# Fitting a minibinder to a bacterial response regulator domain

A site that mixes greasy side chains, charged ones and an open strand edge asks several things of a binder at once. Hydrocarbon needs covering, charges need water or a partner, and exposed backbone needs hydrogen bonds at the proper angles. Our target, a bacterial response regulatory domain-containing protein, poses this problem to a 69-residue minibinder.

Target sequence: MTASDTNRVRQSVVLLIAESPAASRELGEAIEALGCMCHAVHDLAQAENILTHYAPDCVVMNYATPDGHGAELIGLLRRRMMHKRTPIVLITGEITEVELERAIMHGIYAYLAKPFRVEELQRLVGAAIADYHTARLRKP

Starting binder: MVRYIDLYDRDNELRNRFEVERSEGNIKVFAYSLEGSGRKIREISYREMIKEALSLLKNEAYYLKIKRD

Computed backbone of the complex, before any changes:
């Protein structure tokens, strides 16, 4: 099988749910600098549409999405990707105890609190993608 | 199911670990602080773990990774 060669050739896909258009541009550029294809969206409908067309290797999201449905989005992502266990990296400046507990229960990969450096996000996304691909290879 | 919640400093060094142990319908959490030459181990509740993790994250010194089985 050429699965490992295929993974190295294929561009990793990141779904980005950012809090604002400015954040989308900044974070999207940082993610693309890793060599990833980045799809930036701002609500549940947009995210669902991307998931119809792409299987992301990582999701980066703000828990407080512009449409106010961050918790529902995590649940949707887990239902749509439940057999793939795609890593979810949360980025947000404000989260309550209840929200953090729920995010942990939904199986996020990591939580990176604001403020953060772009390099910190890049390192964490890269690690998440690498871990994801490694986990899938161990099930031949 | 969560096994570890790990907090890393911004230089990517592991500084705290919460280990979640499930036994006979009970959940115990062991909190490890890895600062300095020694580590501190405390048994805490799951709710206390969430509070401590959030407190550490709000001080901006750390980020959190979750390891599951």
């Amino acid at each position: 099988m050429t699965a490992s060669d295929t993974n190295r050739v294929r561009q990793s896909v990141v779904l980005l749910i950012a809090e604002s258009p400015a954040a989308s541009r900044e974070l999207g550029e940082a993610i693309e600098a890793l060599g990833c294809m980045c799809h930036a969206v701002h609500d549940l409908a947009q995210a669902e549409n991307i998931l119809t067309h792409y299987a992301p290797d990582c999701v980066v999201m703000n828990y407080a999405t512009p449409d106010g449905h961050g918790a529902e989005l995590i649940g949707l992502l887990r239902r749509r990707m439940m057999h793939k266990r795609t890593p979810i990296v949360l980025i947000t400046g404000e989260i309550t105890e209840v929200e953090l507990e729920r995010a942990i229960m939904h199986g996020i990969y990591a939580y990176l609190a604001k403020p953060f450096r772009v390099e910190e996000l890049q390192r964490l996304v890269g690690a998440a993608i690498a871990d994801y691909h490694t986990a899938r290879l161990r099930k031949p | 199911m969560v096994r570890y919640i790990d907090l890393y400093d911004r230089d990517n060094e592991l500084r705290n670990r919460f280990e979640v142990e499930r036994s006979e319908g009970n959940i115990k959490v062991f909190a490890y602080s890895l600062e300095g030459s020694g580590r501190k181990i405390r048994e805490i509740s799951y709710r206390e773990m969430i509070k401590e993790a959030l407190s550490l994250l709000k001080n901006e010194a750390y980020y959190l990774k979750i390891k599951r089985d």

Structures and outcomes alike come from a computer model of the interface, and none has been confirmed by experiment.

The starting binder lays a helix across the target's Glu97, Leu100 and Glu101, and pairs a strand with the target's backbone at Tyr109 and Tyr111. All mutations are in the binder, and each mutant is compared with its parent, the best design so far.

## The loop and the strand's end

In this model, glutamate in place of Arg10 and valine in place of Arg68 appear to weaken binding. Arg10 forms a salt bridge with target Glu120 and a hydrogen bond to the backbone of target Ala113, and glutamate keeps neither. Val68 only grazes target Gly107, where arginine rested. Either change could be responsible.

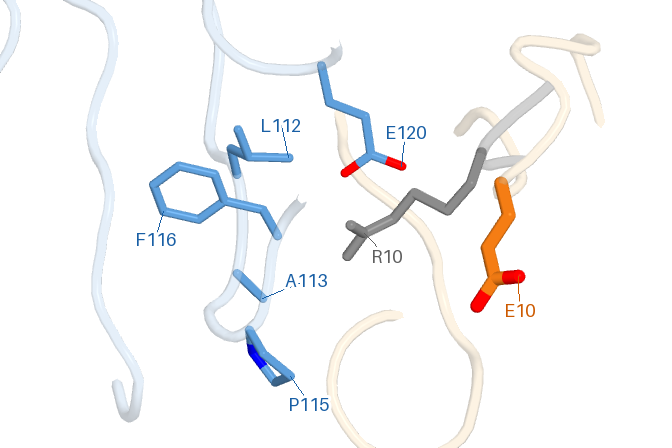
Glutamate (orange) in place of Arg10 (gray), with target residues including Ala113 and Glu120 in blue. Throughout, dashed lines are the polar contacts of just the one model drawn; the text counts only contacts that most of the models share.

Next comes phenylalanine in place of Lys65 with glutamate in place of Arg68, a mutant predicted to underperform the parent. The ring adds contact with target Ala110 and Ala127 but gives up lysine's hydrogen bond to target Tyr109. Glu68 turns a like-charge encounter with target Arg85 into a salt bridge, yet these gains apparently fall short.

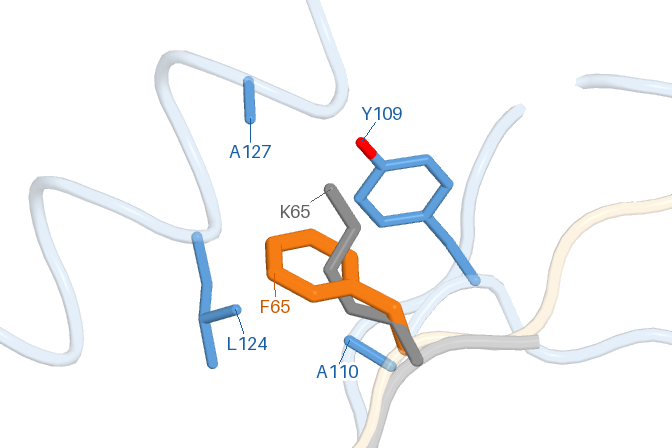
Phenylalanine in place of Lys65, beside target Tyr109, Ala110, Leu124 and Ala127.

## The helix face

The computed outcome of lysine in place of Leu57 and tyrosine in place of Glu60 is a much less stable complex. Lys57 stays against target Tyr111 and hydrogen-bonds to the backbone of target Gly93, while Tyr60 loses glutamate's contact with target Pro115. Putting a charge where leucine covered an aromatic ring may be part of the cost.

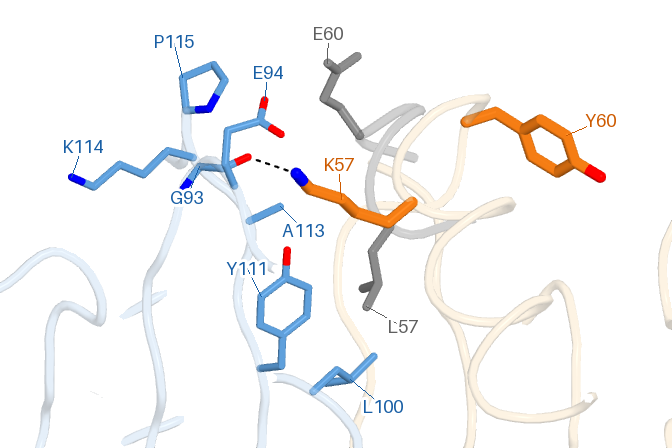
Lysine in place of Leu57 and tyrosine in place of Glu60, with target Gly93, Tyr111 and Pro115.

Versus the parent, a mutant with glutamate in place of Lys51 and isoleucine in place of Leu54 is predicted to bind worse. Position 51 now sets a negative charge beside target Glu97, a plausible source of repulsion. Ile54 keeps leucine's contacts with target Glu97 and Leu100 but trades target Thr96 for Ile95.

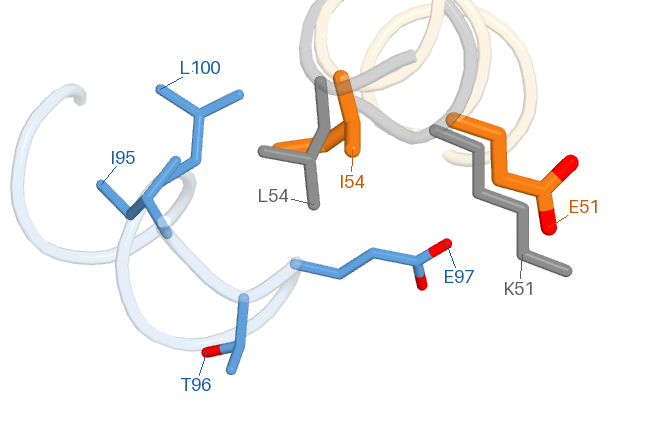
Glutamate in place of Lys51 and isoleucine in place of Leu54, with target Ile95, Thr96, Glu97 and Leu100.

Should the binder carry valine in place of Ile5 and arginine in place of Tyr46, its affinity is expected to hold steady. Valine still reaches target Ile104. Where tyrosine leaned on target Glu101, arginine forms a salt bridge and also meets target Met105. Losses elsewhere, including binder Arg10's hydrogen bond, may offset this.

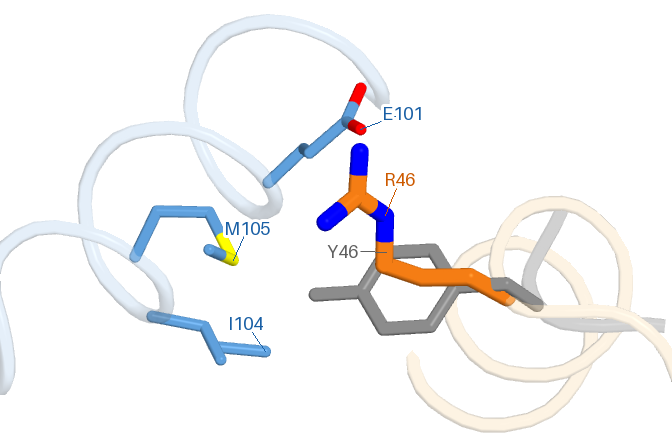
Arginine in place of Tyr46, near target Glu101, Ile104 and Met105.

## Around the target's Leu100

With alanine in place of Leu54 and phenylalanine in place of Leu64, the modelled binder appears worse at holding its target. Phe64 preserves the backbone pairing with target Tyr111 and extends to target Leu100 and Ile108. Ala54, however, lets go of target Thr96 and Leu100, so the helix may lose more than the strand gains.

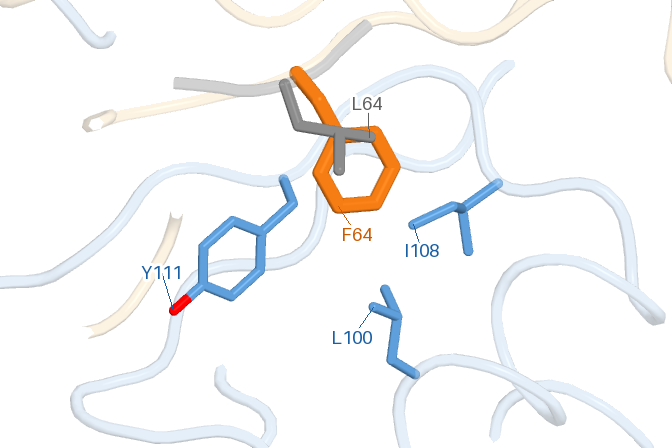
Phenylalanine in place of Leu64, with target Leu100, Ile108 and Tyr111.

A binder carrying glycine in place of Ser37 and alanine in place of Leu54 trails the parent in the prediction. Position 37 has no lasting target contact either way, while Ala54 again retains only target Glu97. Lost leucine packing is a reasonable suspect in this parent, though glycine could also loosen its loop.

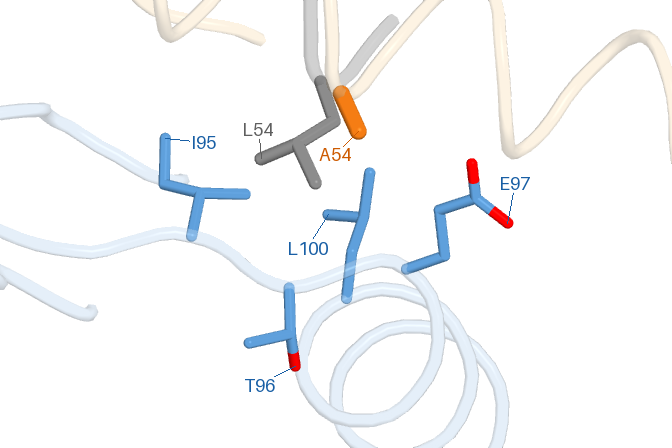
Alanine in place of Leu54, facing target Ile95, Thr96, Glu97 and Leu100.

The predicted effect of methionine in place of Leu64 and valine in place of Ile66 is to stabilize the complex. Leu64 touched only target Tyr111, whereas flexible methionine also reaches target Leu100 and Ile104. The smaller Val66 withdraws from target Ile104 and Ile108, perhaps making room, and both positions keep their backbone hydrogen bonds. The pair is carried forward as the new parent.

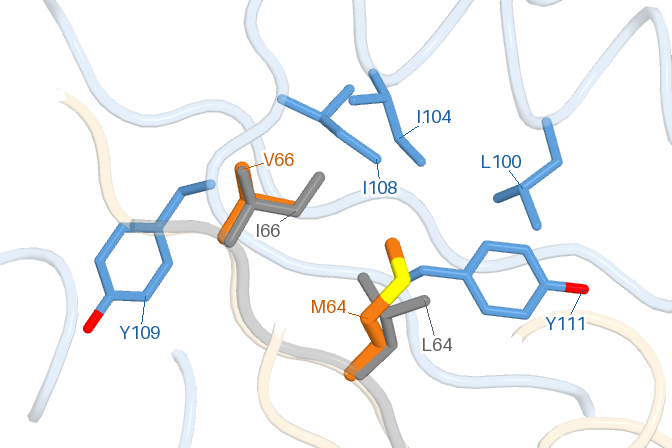
Methionine in place of Leu64 and valine in place of Ile66, with target Leu100, Ile104, Ile108, Tyr109 and Tyr111.

Against this parent, leucine in place of Lys51 with arginine in place of Met64 is computed to bind far worse. Arg64 loses both methionine's hydrophobic contacts and the backbone hydrogen bond to target Tyr111, suggesting that a charge on this greasy patch disrupts the strand pairing. Leu51 also keeps little of lysine's contact with target Glu97.

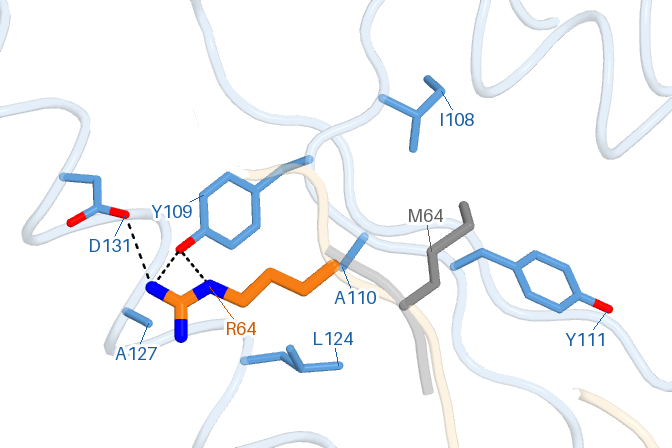
Arginine in place of Met64, with target residues including Tyr109, Ala110 and Tyr111.

## The flanks of the helix and strand

Given tryptophan in place of Tyr46 and serine in place of Tyr62, the binder's predicted affinity rises. Tryptophan lies against target Glu101 as tyrosine did, adds a hydrogen bond to it, and reaches target Met105. Ser62 extends the backbone pairing to target Ala113, where Tyr62 had no stable contact. Either or both could help, and both join the parent.

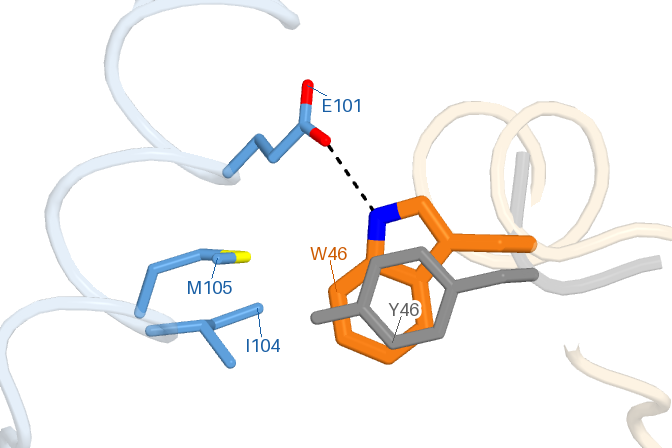
Tryptophan in place of Tyr46, beside target Glu101, Ile104 and Met105.

In the model, arginine in place of Lys65 and proline in place of Arg68 leave binding no better or worse. Arg65 keeps a hydrogen bond to target Tyr109 and also bonds to its backbone, but leaves target Leu124. In this parent Arg68 hydrogen-bonds to the backbone of target Ile104 and Ile108, which proline cannot do. Gains and losses may cancel.

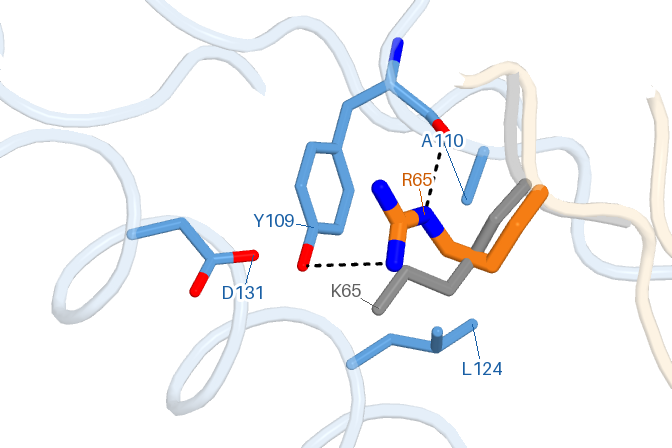
Arginine in place of Lys65, with target Tyr109, Ala110, Leu124 and Asp131.

The mutant carrying leucine in place of Asn12 and arginine in place of Lys28 matches the parent in predicted binding. Asn12 rests on target Arg123, and leucine spreads to target Glu119 and Glu120 as well, though such charged neighbours probably offer hydrocarbon little. Position 28 stays out of the interface.

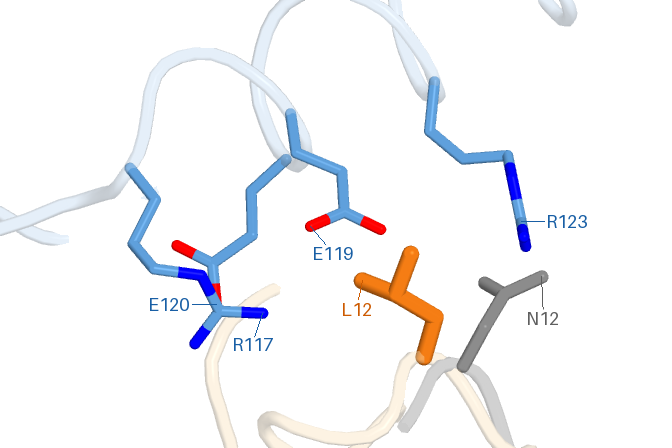
Leucine in place of Asn12, near target Arg117, Glu119, Glu120 and Arg123.

The modelled result of glutamate in place of Asp6 and tyrosine in place of Arg68 is an about equally stable complex. Position 6 makes no lasting contact before or after. Tyr68 hydrogen-bonds to the backbone of target Ile104 and Ile108 as arginine did, and its extra packing there brings no evident benefit.

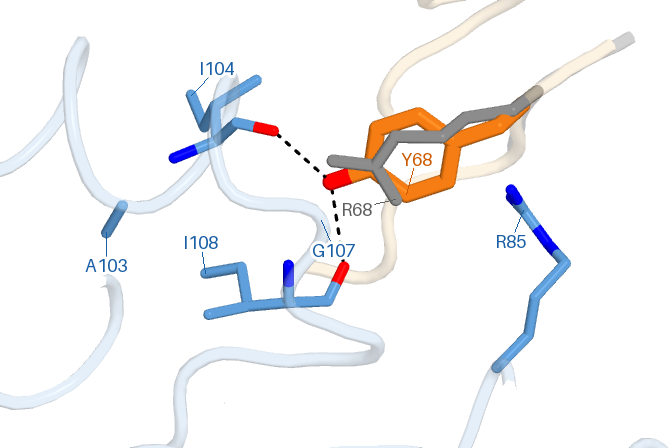
Tyrosine in place of Arg68, with target residues including Ile104, Gly107 and Ile108.

## The target's charged helices

Compared with the parent, serine in place of Ile5 with arginine in place of Ile50 is predicted to bind far worse. Small, polar serine nearly loses contact with target Ile104. Arg50 remains against target Glu97 and Glu101 and even forms a salt bridge with the latter, which seemingly cannot repay the loss of hydrophobic side chains.

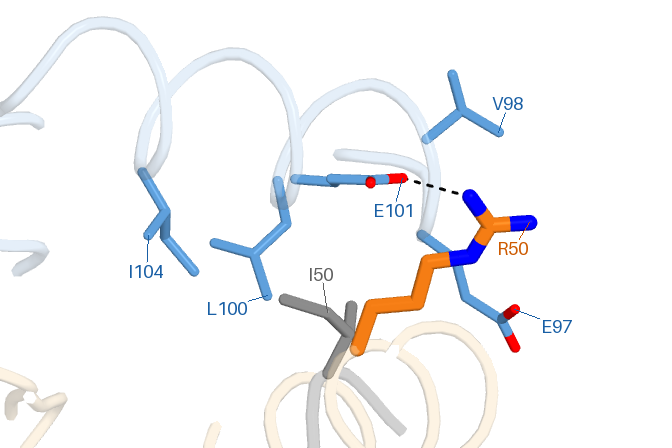
Arginine in place of Ile50, with target residues including Glu97, Leu100 and Glu101.

If the binder takes histidine in place of Arg10 and alanine in place of Leu54, its computed affinity stays level. Arg10 only brushes target Glu120 in this parent, whereas histidine hydrogen-bonds to it. Ala54 again sheds most of leucine's packing. Histidine may compensate, or this parent may depend less on Leu54.

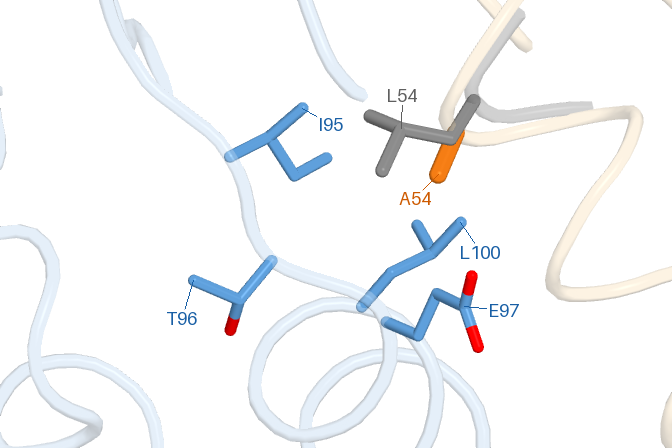
Alanine in place of Leu54, with target Ile95, Thr96, Glu97 and Leu100.

Set against the parent, aspartate in place of Asn12 with phenylalanine in place of Tyr63 is expected to bind equally well. Asp12 turns a simple contact with target Arg123 into a salt bridge, without apparent reward. Phe63 covers target Leu112 and Leu124 just as tyrosine does, suggesting that the hydroxyl is dispensable.

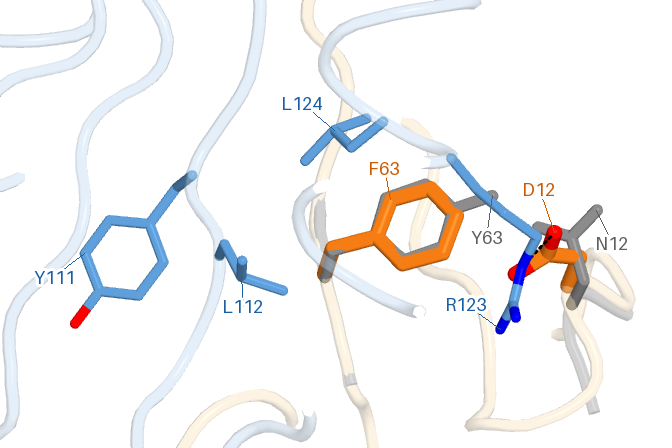
Aspartate in place of Asn12 and phenylalanine in place of Tyr63, with target Tyr111, Leu112, Arg123 and Leu124.

## The whole interface

The best design overall carries Trp46, Ser62, Met64 and Val66. It is predicted to bind better than the starting binder, and its interface is modelled with confidence.

Final binder: MVRYIDLYDRDNELRNRFEVERSEGNIKVFAYSLEGSGRKIREISWREMIKEALSLLKNEASYMKVKRD

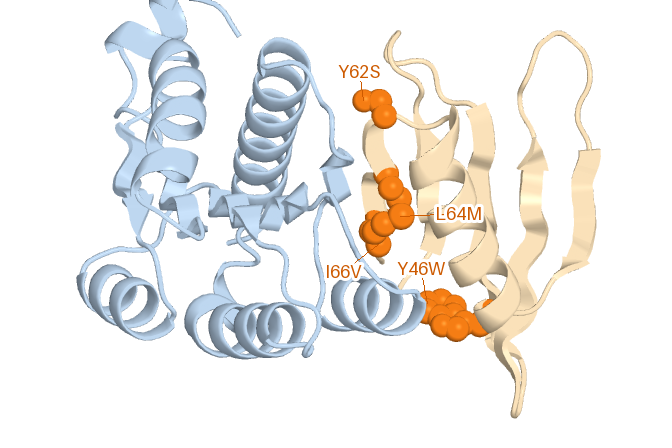
The final complex, with the target pale blue, the binder pale orange and the side chains that differ from the start as orange spheres.

The predictions favor a binder strand whose positions 62, 64 and 66 pair with the backbone of target Ala113, Tyr111 and Tyr109. They prefer flexible, hydrophobic methionine at 64 alongside compact valine at 66, and tryptophan at 46, over target Glu101 and Met105, together with serine at 62. These mutations came in pairs, so their individual shares are unknown.

The favored designs also keep hydrophobic side chains at binder positions 5, 50 and 57, an aromatic ring at 63, a hydrogen-bond donor at 65 and lysine at 51. Leucine looks the safer choice at 54, although alanine is tolerated in one setting. Positions 12 and 68 accept varied chemistry in the later parent.

Above all, the predictions discourage trading hydrophobic interface residues for charged ones. Each of the steepest predicted losses includes lysine or arginine at binder position 50, 57 or 64, and a new salt bridge or hydrogen bond rescues none of them.